# Nanobody variants against a thioredoxin-dependent peroxiredoxin

Target, thioredoxin-dependent peroxiredoxin: MSEGLLQVGTEAPAWSAETSDGTRASLADFRGKQAVMLMFYPMDDTPGCTKQMCTARDEGTQYAAAGVARFGVNPGGVESHRGFADKYSLDFPLLVDDNSAIAAAYGVLREDGYTGRATYLIDRDGRIAYAAAGAHGADEVLEALHGG

Starting nanobody, numbered sequentially along the chain: QVQLVESGGGLVQPGGSLRLSCAASGFKFDEYDMNWVRQPPGKGLEWVSDIDEQGTYKTYADSVEGRFTIIRDNDKKMVYLQMTSLKTEDTAVYYCARGEFLGGDDGILMPLEYEGQGTQVTVSS

Structure prediction before any mutation:
């Protein structure tokens, strides 16, 4: 999986998806306006994924100050995502990744067909500024915006 | 093929300690959460602990939090469960399992995969 991650500096694959809050988001909406953090995770409401998402929630002030929009990414349906977000008071949307198309484009699918855990940051120009397997905290991720 | 081999169980007195080991092979170990689950005598499977693929996040069932520590070594493809302050209710066969535990307060139905024979922990005076 880390060998399949997209390289920093390359153009991030485009996507458009329904979100947990009932709206639709597209990467293009953020071009020239905000950086975008994508947090790929295997399954709603599981212990590791809950810790990953709650950590991102708790670091929300740092992301907001840096002009970063946050999204969880998983093929669960809108009802599953809404339930997960409501249960843990997640203040960022979860993308409904139909058919795991976003996970596939970002090179984060596992051999068992589940979305692997990974963190991407996409800068305002639509280029990958950070890519790493696993969950990562704001200090590490936001360092990638230096000079921006 | 996925193989998980547990070891380190035994007979211990209440208040004692044990360290369980799980040797994994046959899959990309560093891409999966790993878990410990247990089966007490005459009961169903009970989730114990989860550790994410990087070892960044560890979670525990309420009944073991503060007493058990899950550890992984991705270079050696090993998972460990360090158990302290053992109680008679910790008596069970312990299995390591690959995947995500879907459950919590209400249930234990989960897509976890466990392949090994487990290791018996008996806590008894």
């Amino acid at each position: 999986m880390s060998e399949g991650l997209l390289q920093v500096g390359t153009e991030a694959p485009a996507w458009s998806a329904e979100t947990s809050d009932g709206t639709r988001a597209s990467l293009a909406d953020f071009r020239g306006k905000q950086a975008v953090m994508l947090m790929f995770y295997p399954m709603d409401d599981t212990p590791g994924c809950t810790k990953q998402m709650c950590t991102a929630r708790d670091e929300g002030t740092q992301y907001a100050a840096a002009g970063v929009a946050r999204f969880g990414v998983n093929p669960g349906g809108v009802e599953s995502h809404r339930g997960f977000a409501d249960k843990y008071s997640l203040d960022f949307p979860l993308l409904v990744d139909d058919n795991s198309a976003i996970a596939a484009a970002y090179g984060v699918l596992r051999e068992d067909g589940y979305t692997g855990r990974a963190t991407y940051l996409i800068d305002r120009d639509g280029r990958i500024a950070y890519a790493a397997a696993g969950a990562h905290g704001a200090d590490e991720v936001l360092e990638a915006l230096h000079g921006g | 093929q996925v193989q998980l081999v547990e070891s380190g169980g035994g007979l211990v007195q209440p208040g004692g300690s044990l360290r369980l080991s799980c040797a994994a092979s046959g899959f990309k170990f560093d891409e999966y959460d790993m878990n410990w689950v247990r089966q007490p005598p005459g009961k169903g499977l009970e989730w114990v602990s989860d550790i994410d693929e990087q070892g960044t996040y560890k979670t525990y069932a309420d009944s073991v939090e503060g007493r058990f520590t899950i550890i992984r070594d991705n270079d050696k493809k090993m998972v460990y469960l360090q158990m302290t302050s053992l109680k008679t209710e910790d008596t069970a066969v312990y299995y390591c399992a690959r995947g995500e535990f879907l459950g919590g307060d209400d249930g234990i139905l989960m897509p976890l995969e466990y392949e090994g024979q487990g290791t018996q922990v008996t806590v008894s005076s």

Nothing here was measured; all structures and outcomes are computed predictions.

## Trial 1: D33E and P111L

In the starting binder, Asp33 formed a salt bridge with target Arg117, and Pro111 rested against target Met43. The D33E/P111L variant's predicted affinity sank below that of the start, which remained the running best. The variant could not be placed reliably on the target. Either larger side chain may have disturbed the fit.

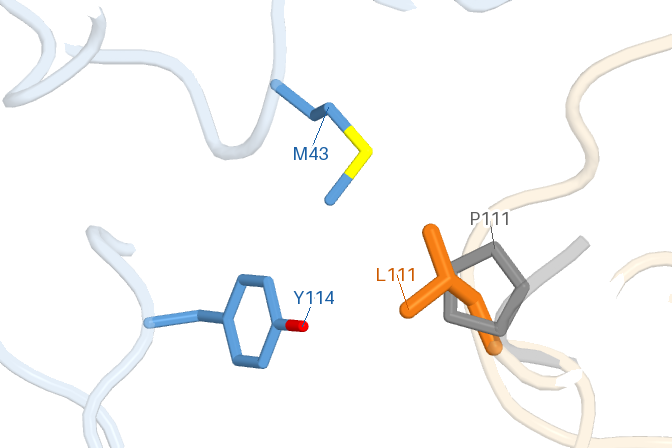
P111L near target Met43 and Tyr114, with the old side chain gray, the new one orange and target residues blue. Throughout, dashed lines are the polar contacts of just the one model drawn; the text counts only contacts that most of the models share.

## Trial 2: F101Y and L102F

Binder Phe101 lay against target Pro47, while Leu102 grazed the target loop from Met43 to Thr46. With F101Y and L102F in place, predicted binding was much weaker than for the running best. No dependable binding geometry emerged. The added hydroxyl or the new ring may have crowded this loop.

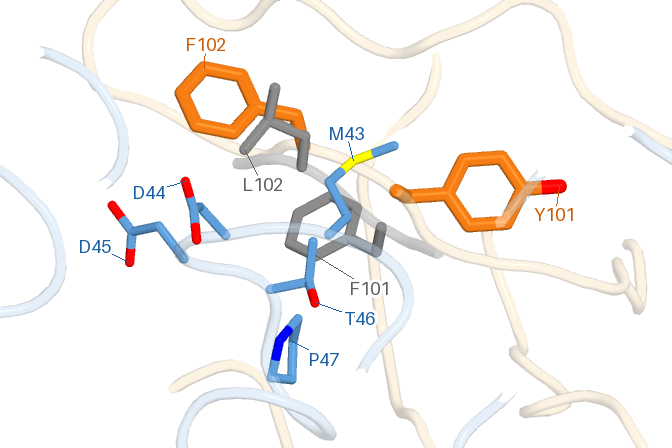
F101Y and L102F beside target Met43 through Pro47.

## Trial 3: T59N and L102F

Binder Thr59 contacted target Pro47, and Leu102 skimmed target Met43 through Thr46. Given T59N and L102F, the variant was expected to fall far short of the running best in binding, and its position on the target was uncertain. Two large losses sharing L102F cast suspicion on phenylalanine there, although neither isolated it.

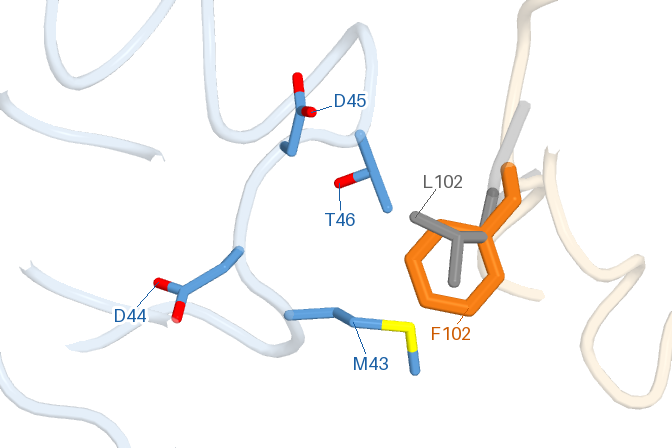
L102F beside target Met43, Asp44, Asp45 and Thr46.

## Trial 4: Q54L and E100Y

Binder Gln54 hydrogen-bonded to the backbone of target Ala133 and touched Gly134. Binder Glu100 contacted target Pro42, Met43 and Thr46 and formed a salt bridge with Arg110. The Q54L/E100Y variant's predicted affinity rose above that of the start, making it the running best.

Leu54 lost the hydrogen bond but stayed against target Gly134. Tyr100 met target Pro42, Thr46 and Tyr114 and hydrogen-bonded to Arg110. Binder Glu31 gained a backbone hydrogen bond to target Arg110 but stopped packing against Met1, and binder Tyr32 gained a hydrogen bond to target Asp112. This trial alone could not assign the gain to either substitution.

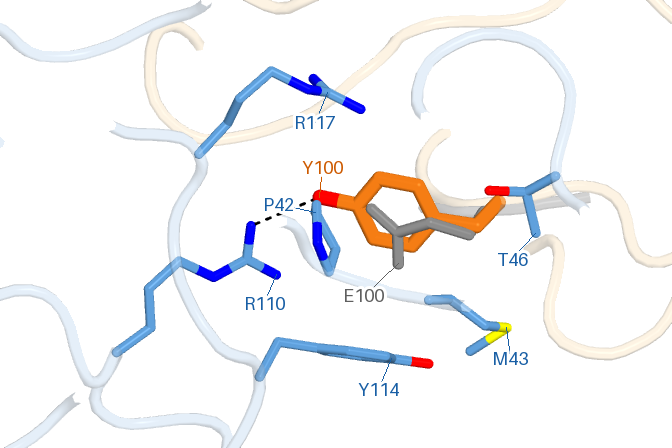
E100Y among target Pro42, Met43, Thr46, Arg110 and Tyr114.

## Trial 5: Y57I and Y100D

Binder Tyr57 covered target helix residues Lys51, Gln52 and Thr55, along with Ala135. Binder Tyr100 touched target Pro42, Thr46, Arg110 and Tyr114. With Y57I and Y100D in place, modelled binding was far weaker than for the running best, and no reliable complex was obtained. Isoleucine may have covered too little of the helix, or aspartate may have been too short to reach its partners.

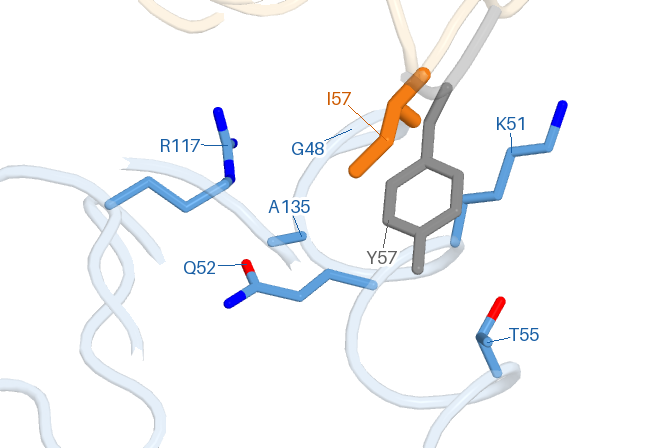
Y57I near target Lys51, Gln52, Thr55 and Ala135.

## Trial 6: Y100H and G103D

Binder Tyr100 hydrogen-bonded to target Arg110, while Gly103 only brushed target Asp45. Given Y100H and G103D, the variant was expected to bind much less well than the running best. Its contacts could not be established. Histidine may have lacked tyrosine's reach, or the new carboxylate may have been repelled by target Asp45.

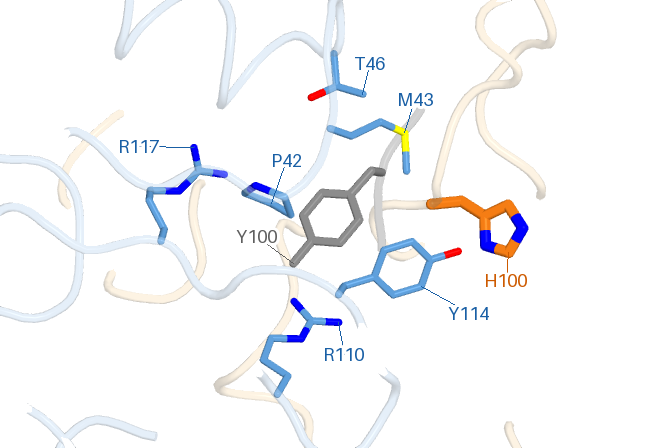
Y100H among target Pro42, Thr46, Arg110 and Tyr114.

## Trial 7: Y32R and Y100W

Binder Tyr32 leaned on target Arg110 and hydrogen-bonded to Asp112, and binder Tyr100 engaged the same arginine. The Y32R/Y100W variant's computed affinity dropped far below that of the running best, with no trustworthy placement. Possible causes were a positive charge beside target Arg110 and an indole too broad for the site.

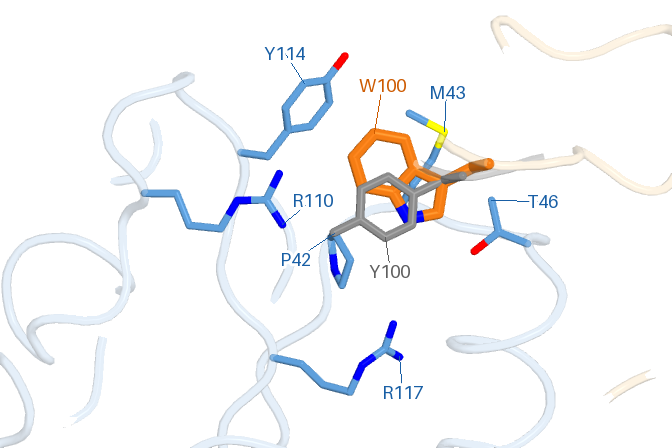
Y100W among target Pro42, Thr46, Arg110 and Tyr114.

## Trial 8: L54N and Y100P

Binder Leu54 sat against target Gly134, and Tyr100 lay among target Pro42, Thr46, Arg110 and Tyr114. With L54N and Y100P in place, predicted binding was much weaker than for the running best. The arrangement of the complex was unresolved. Proline could have distorted the binder's loop, while asparagine offered less nonpolar surface than leucine.

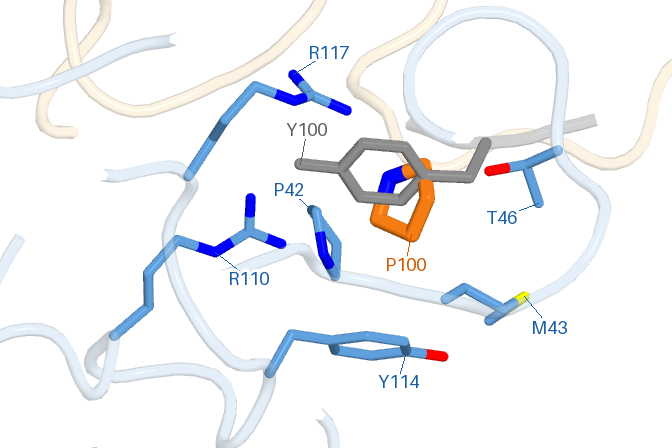
Y100P among target Pro42, Thr46, Arg110 and Tyr114.

## Trial 9: Y100E

Y100E restored glutamate in place of the binder tyrosine that contacted target Pro42, Thr46, Arg110 and Tyr114. The variant was expected to roughly equal the running best in binding, and it was not carried forward.

Glu100 lay against target Pro42, Met43 and Thr46, hydrogen-bonding to the last. Binder Glu31 left target Arg110 and packed against Met1 again, and binder Tyr32 lost its hydrogen bond to target Asp112. Glutamate and tyrosine seemed interchangeable here, perhaps because both combine reach with a polar tip. That pointed to Q54L as the source of the gain in trial 4, plausibly through nonpolar contact with target Gly134.

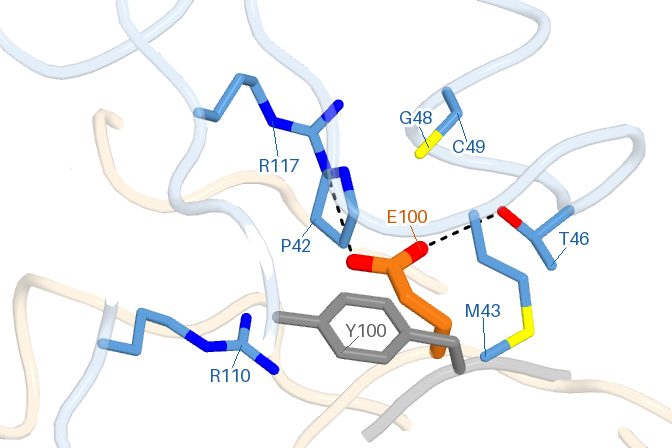
Y100E among target Pro42, Met43, Thr46, Arg110 and Arg117.

## Trial 10: D50S

D50S shortened binder Asp50, which rested against target Pro47. The variant's predicted affinity fell far below that of the running best, and it had no well-defined placement. The proline contact did not readily explain so large a loss. The carboxylate may have helped organize the binder's own surface.

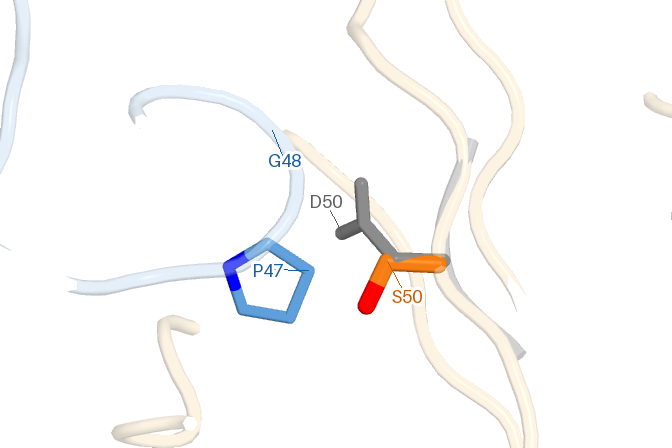
D50S beside target Pro47 and Gly48.

## Trial 11: L102Y

In the running best, binder Leu102 contacted target Met43 and Thr46. With L102Y in place, modelled binding was weaker. Tyr102 kept the Met43 contact but met target Asp45 instead of Thr46. Together with the L102F variants, this suggested that an aromatic ring fitted this loop less well than leucine.

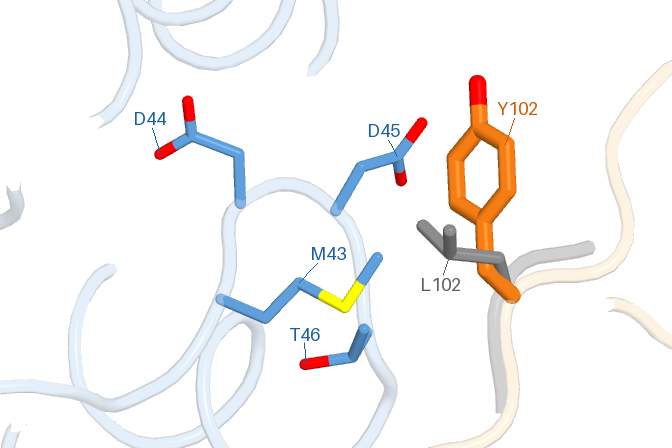
L102Y beside target Met43, Asp44, Asp45 and Thr46.

## Trial 12: Y100E and G103L

Binder Tyr100 engaged target Pro42, Thr46, Arg110 and Tyr114, whereas Gly103 made only glancing contact with target Asp45. Given Y100E and G103L, the variant was expected to surpass the running best in binding, and both substitutions were carried forward.

Leu103 settled against target Pro47. Glu100 contacted target Pro42, Met43 and Thr46, with a hydrogen bond to Thr46 and a salt bridge to Arg117. Binder Glu31 again traded target Arg110 for packing against Met1. Because Y100E alone had been neutral, G103L probably supplied the gain, with leucine covering the nonpolar proline ring as glycine could not.

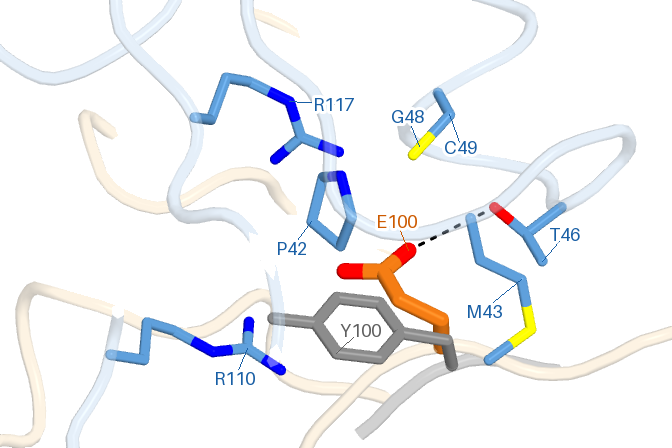
Y100E near target Pro42, Met43, Thr46, Arg110 and Arg117.

## Trial 13: D33E

D33E lengthened binder Asp33, a salt-bridge partner of target Arg117, by one methylene. The variant's computed affinity sank below that of the running best. Glu33 retained the salt bridge, so the contacts did not explain the loss. The longer side chain may have needed a less favorable conformation to make it.

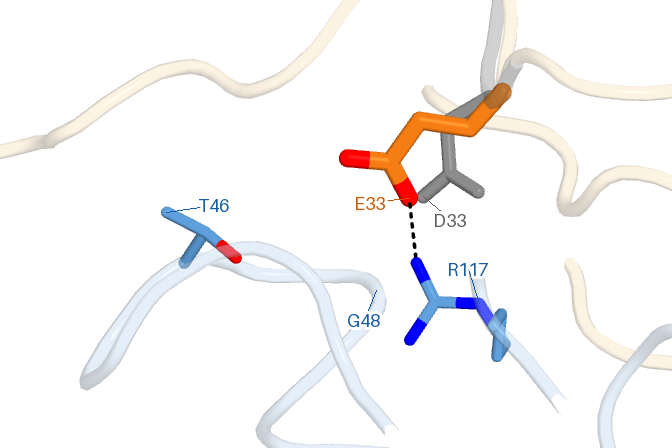
D33E near target Thr46, Gly48 and Arg117.

## Trial 14: D33H

This substitution put an imidazole where binder Asp33 had paired with target Arg117. With D33H in place, predicted binding was far weaker than for the running best, and no convincing bound arrangement emerged. Histidine probably suffered both from its bulk and from having no negative charge to offer the arginine.

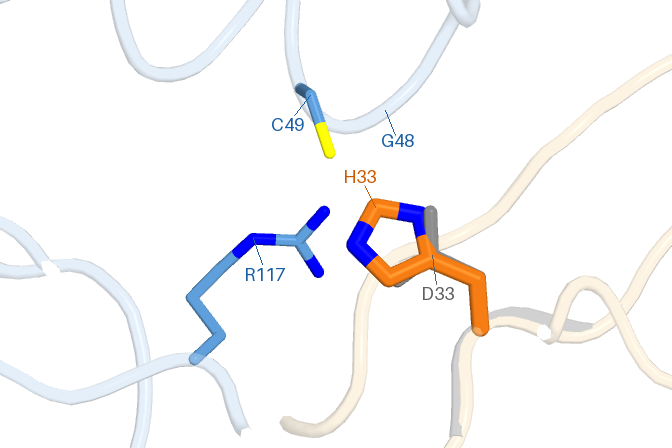
D33H near target Gly48, Cys49 and Arg117, with the variant superimposed on the earlier design's pose.

## Trial 15: D33Q and L54I

Binder Asp33 paired with target Arg117, and Leu54 lay on target Gly134. Given D33Q and L54I, the variant was expected to fall far short of the running best in binding. Gln33 made a hydrogen bond to Arg117 in place of the salt bridge, and Ile54 only skimmed target Ala133 through His136. Lost charge pairing, looser packing by the β-branched isoleucine, or both could have been responsible.

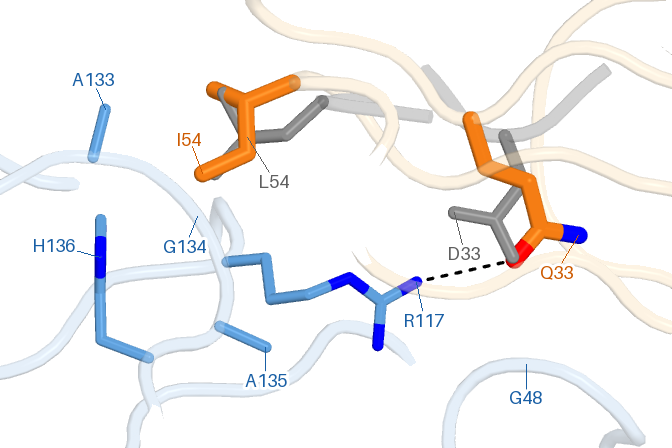
D33Q and L54I near target Arg117 and Ala133 through His136.

## Trial 16: F101V

In the running best, binder Phe101 made only faint contact with target Asp45, Thr46 and Pro47. The F101V variant's predicted affinity rose above that of the running best, and the substitution was kept.

Val101 lightly touched target Thr46 and Pro47, while binder Glu113 came close to the like-charged target Asp112. These contacts did not account for the gain. Removing a bulky, little-used ring may have let the binder's loop sit more comfortably.

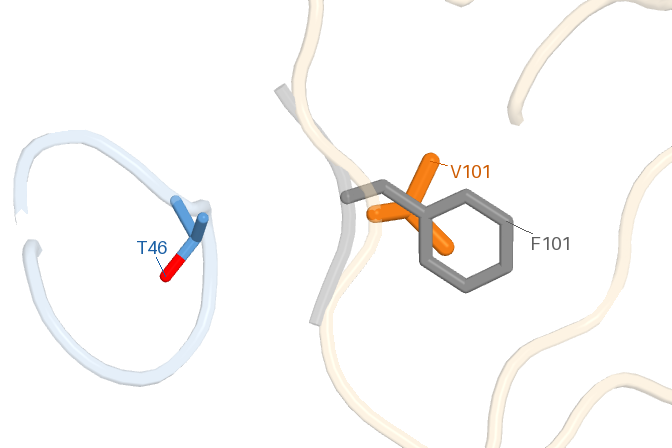
F101V beside target Thr46.

## The final design

The best design overall came from trial 16: QVQLVESGGGLVQPGGSLRLSCAASGFKFDEYDMNWVRQPPGKGLEWVSDIDELGTYKTYADSVEGRFTIIRDNDKKMVYLQMTSLKTEDTAVYYCARGEVLLGDDGILMPLEYEGQGTQVTVSS

It differed from the start by Q54L, F101V and G103L, with position 100 back at glutamate. It was predicted to bind far better than the start, and its interface was modelled with confidence.

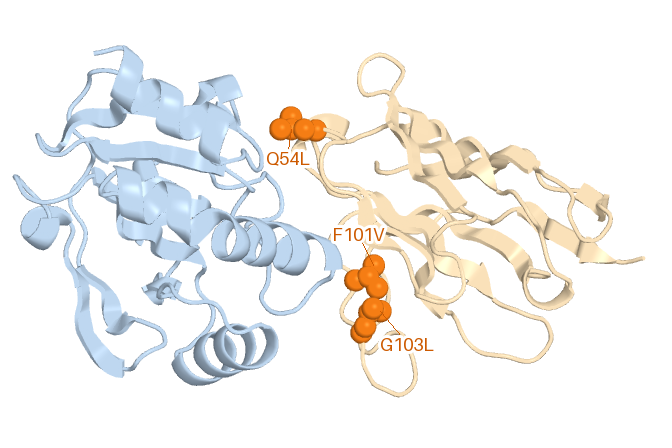
The whole final complex, with the target pale blue, the binder pale orange and side chains that differ from the start as orange spheres.

## What this target wants from a binder

The predictions favored acidic binder residues facing the target's arginines. In the final model, binder Asp33 and Glu53 paired with target Arg117, and binder Glu100 with target Arg110. Position 33 preferred aspartate even to glutamate, while position 100 accepted glutamate or tyrosine. Binder Asp50 was strongly preferred to serine, for unclear reasons.

Around these charges, the predictions favored aliphatic side chains: binder Leu54 on target Gly134, Leu102 on target Thr46 and Leu103 on target Pro47, with a compact valine at 101. Binder Tyr32 against target Arg110 and Asp112, Trp47 against target Pro47, and Tyr57 along the target helix supplied aromatic packing, although none was tested alone.

The clearest things to avoid were replacing Asp33, trimming Asp50 to serine and putting an aromatic ring at 102. Aspartate, histidine, tryptophan or proline at 100, asparagine or isoleucine at 54, and aspartate at 103 all accompanied large predicted losses, but only in paired substitutions, so their individual costs remained uncertain.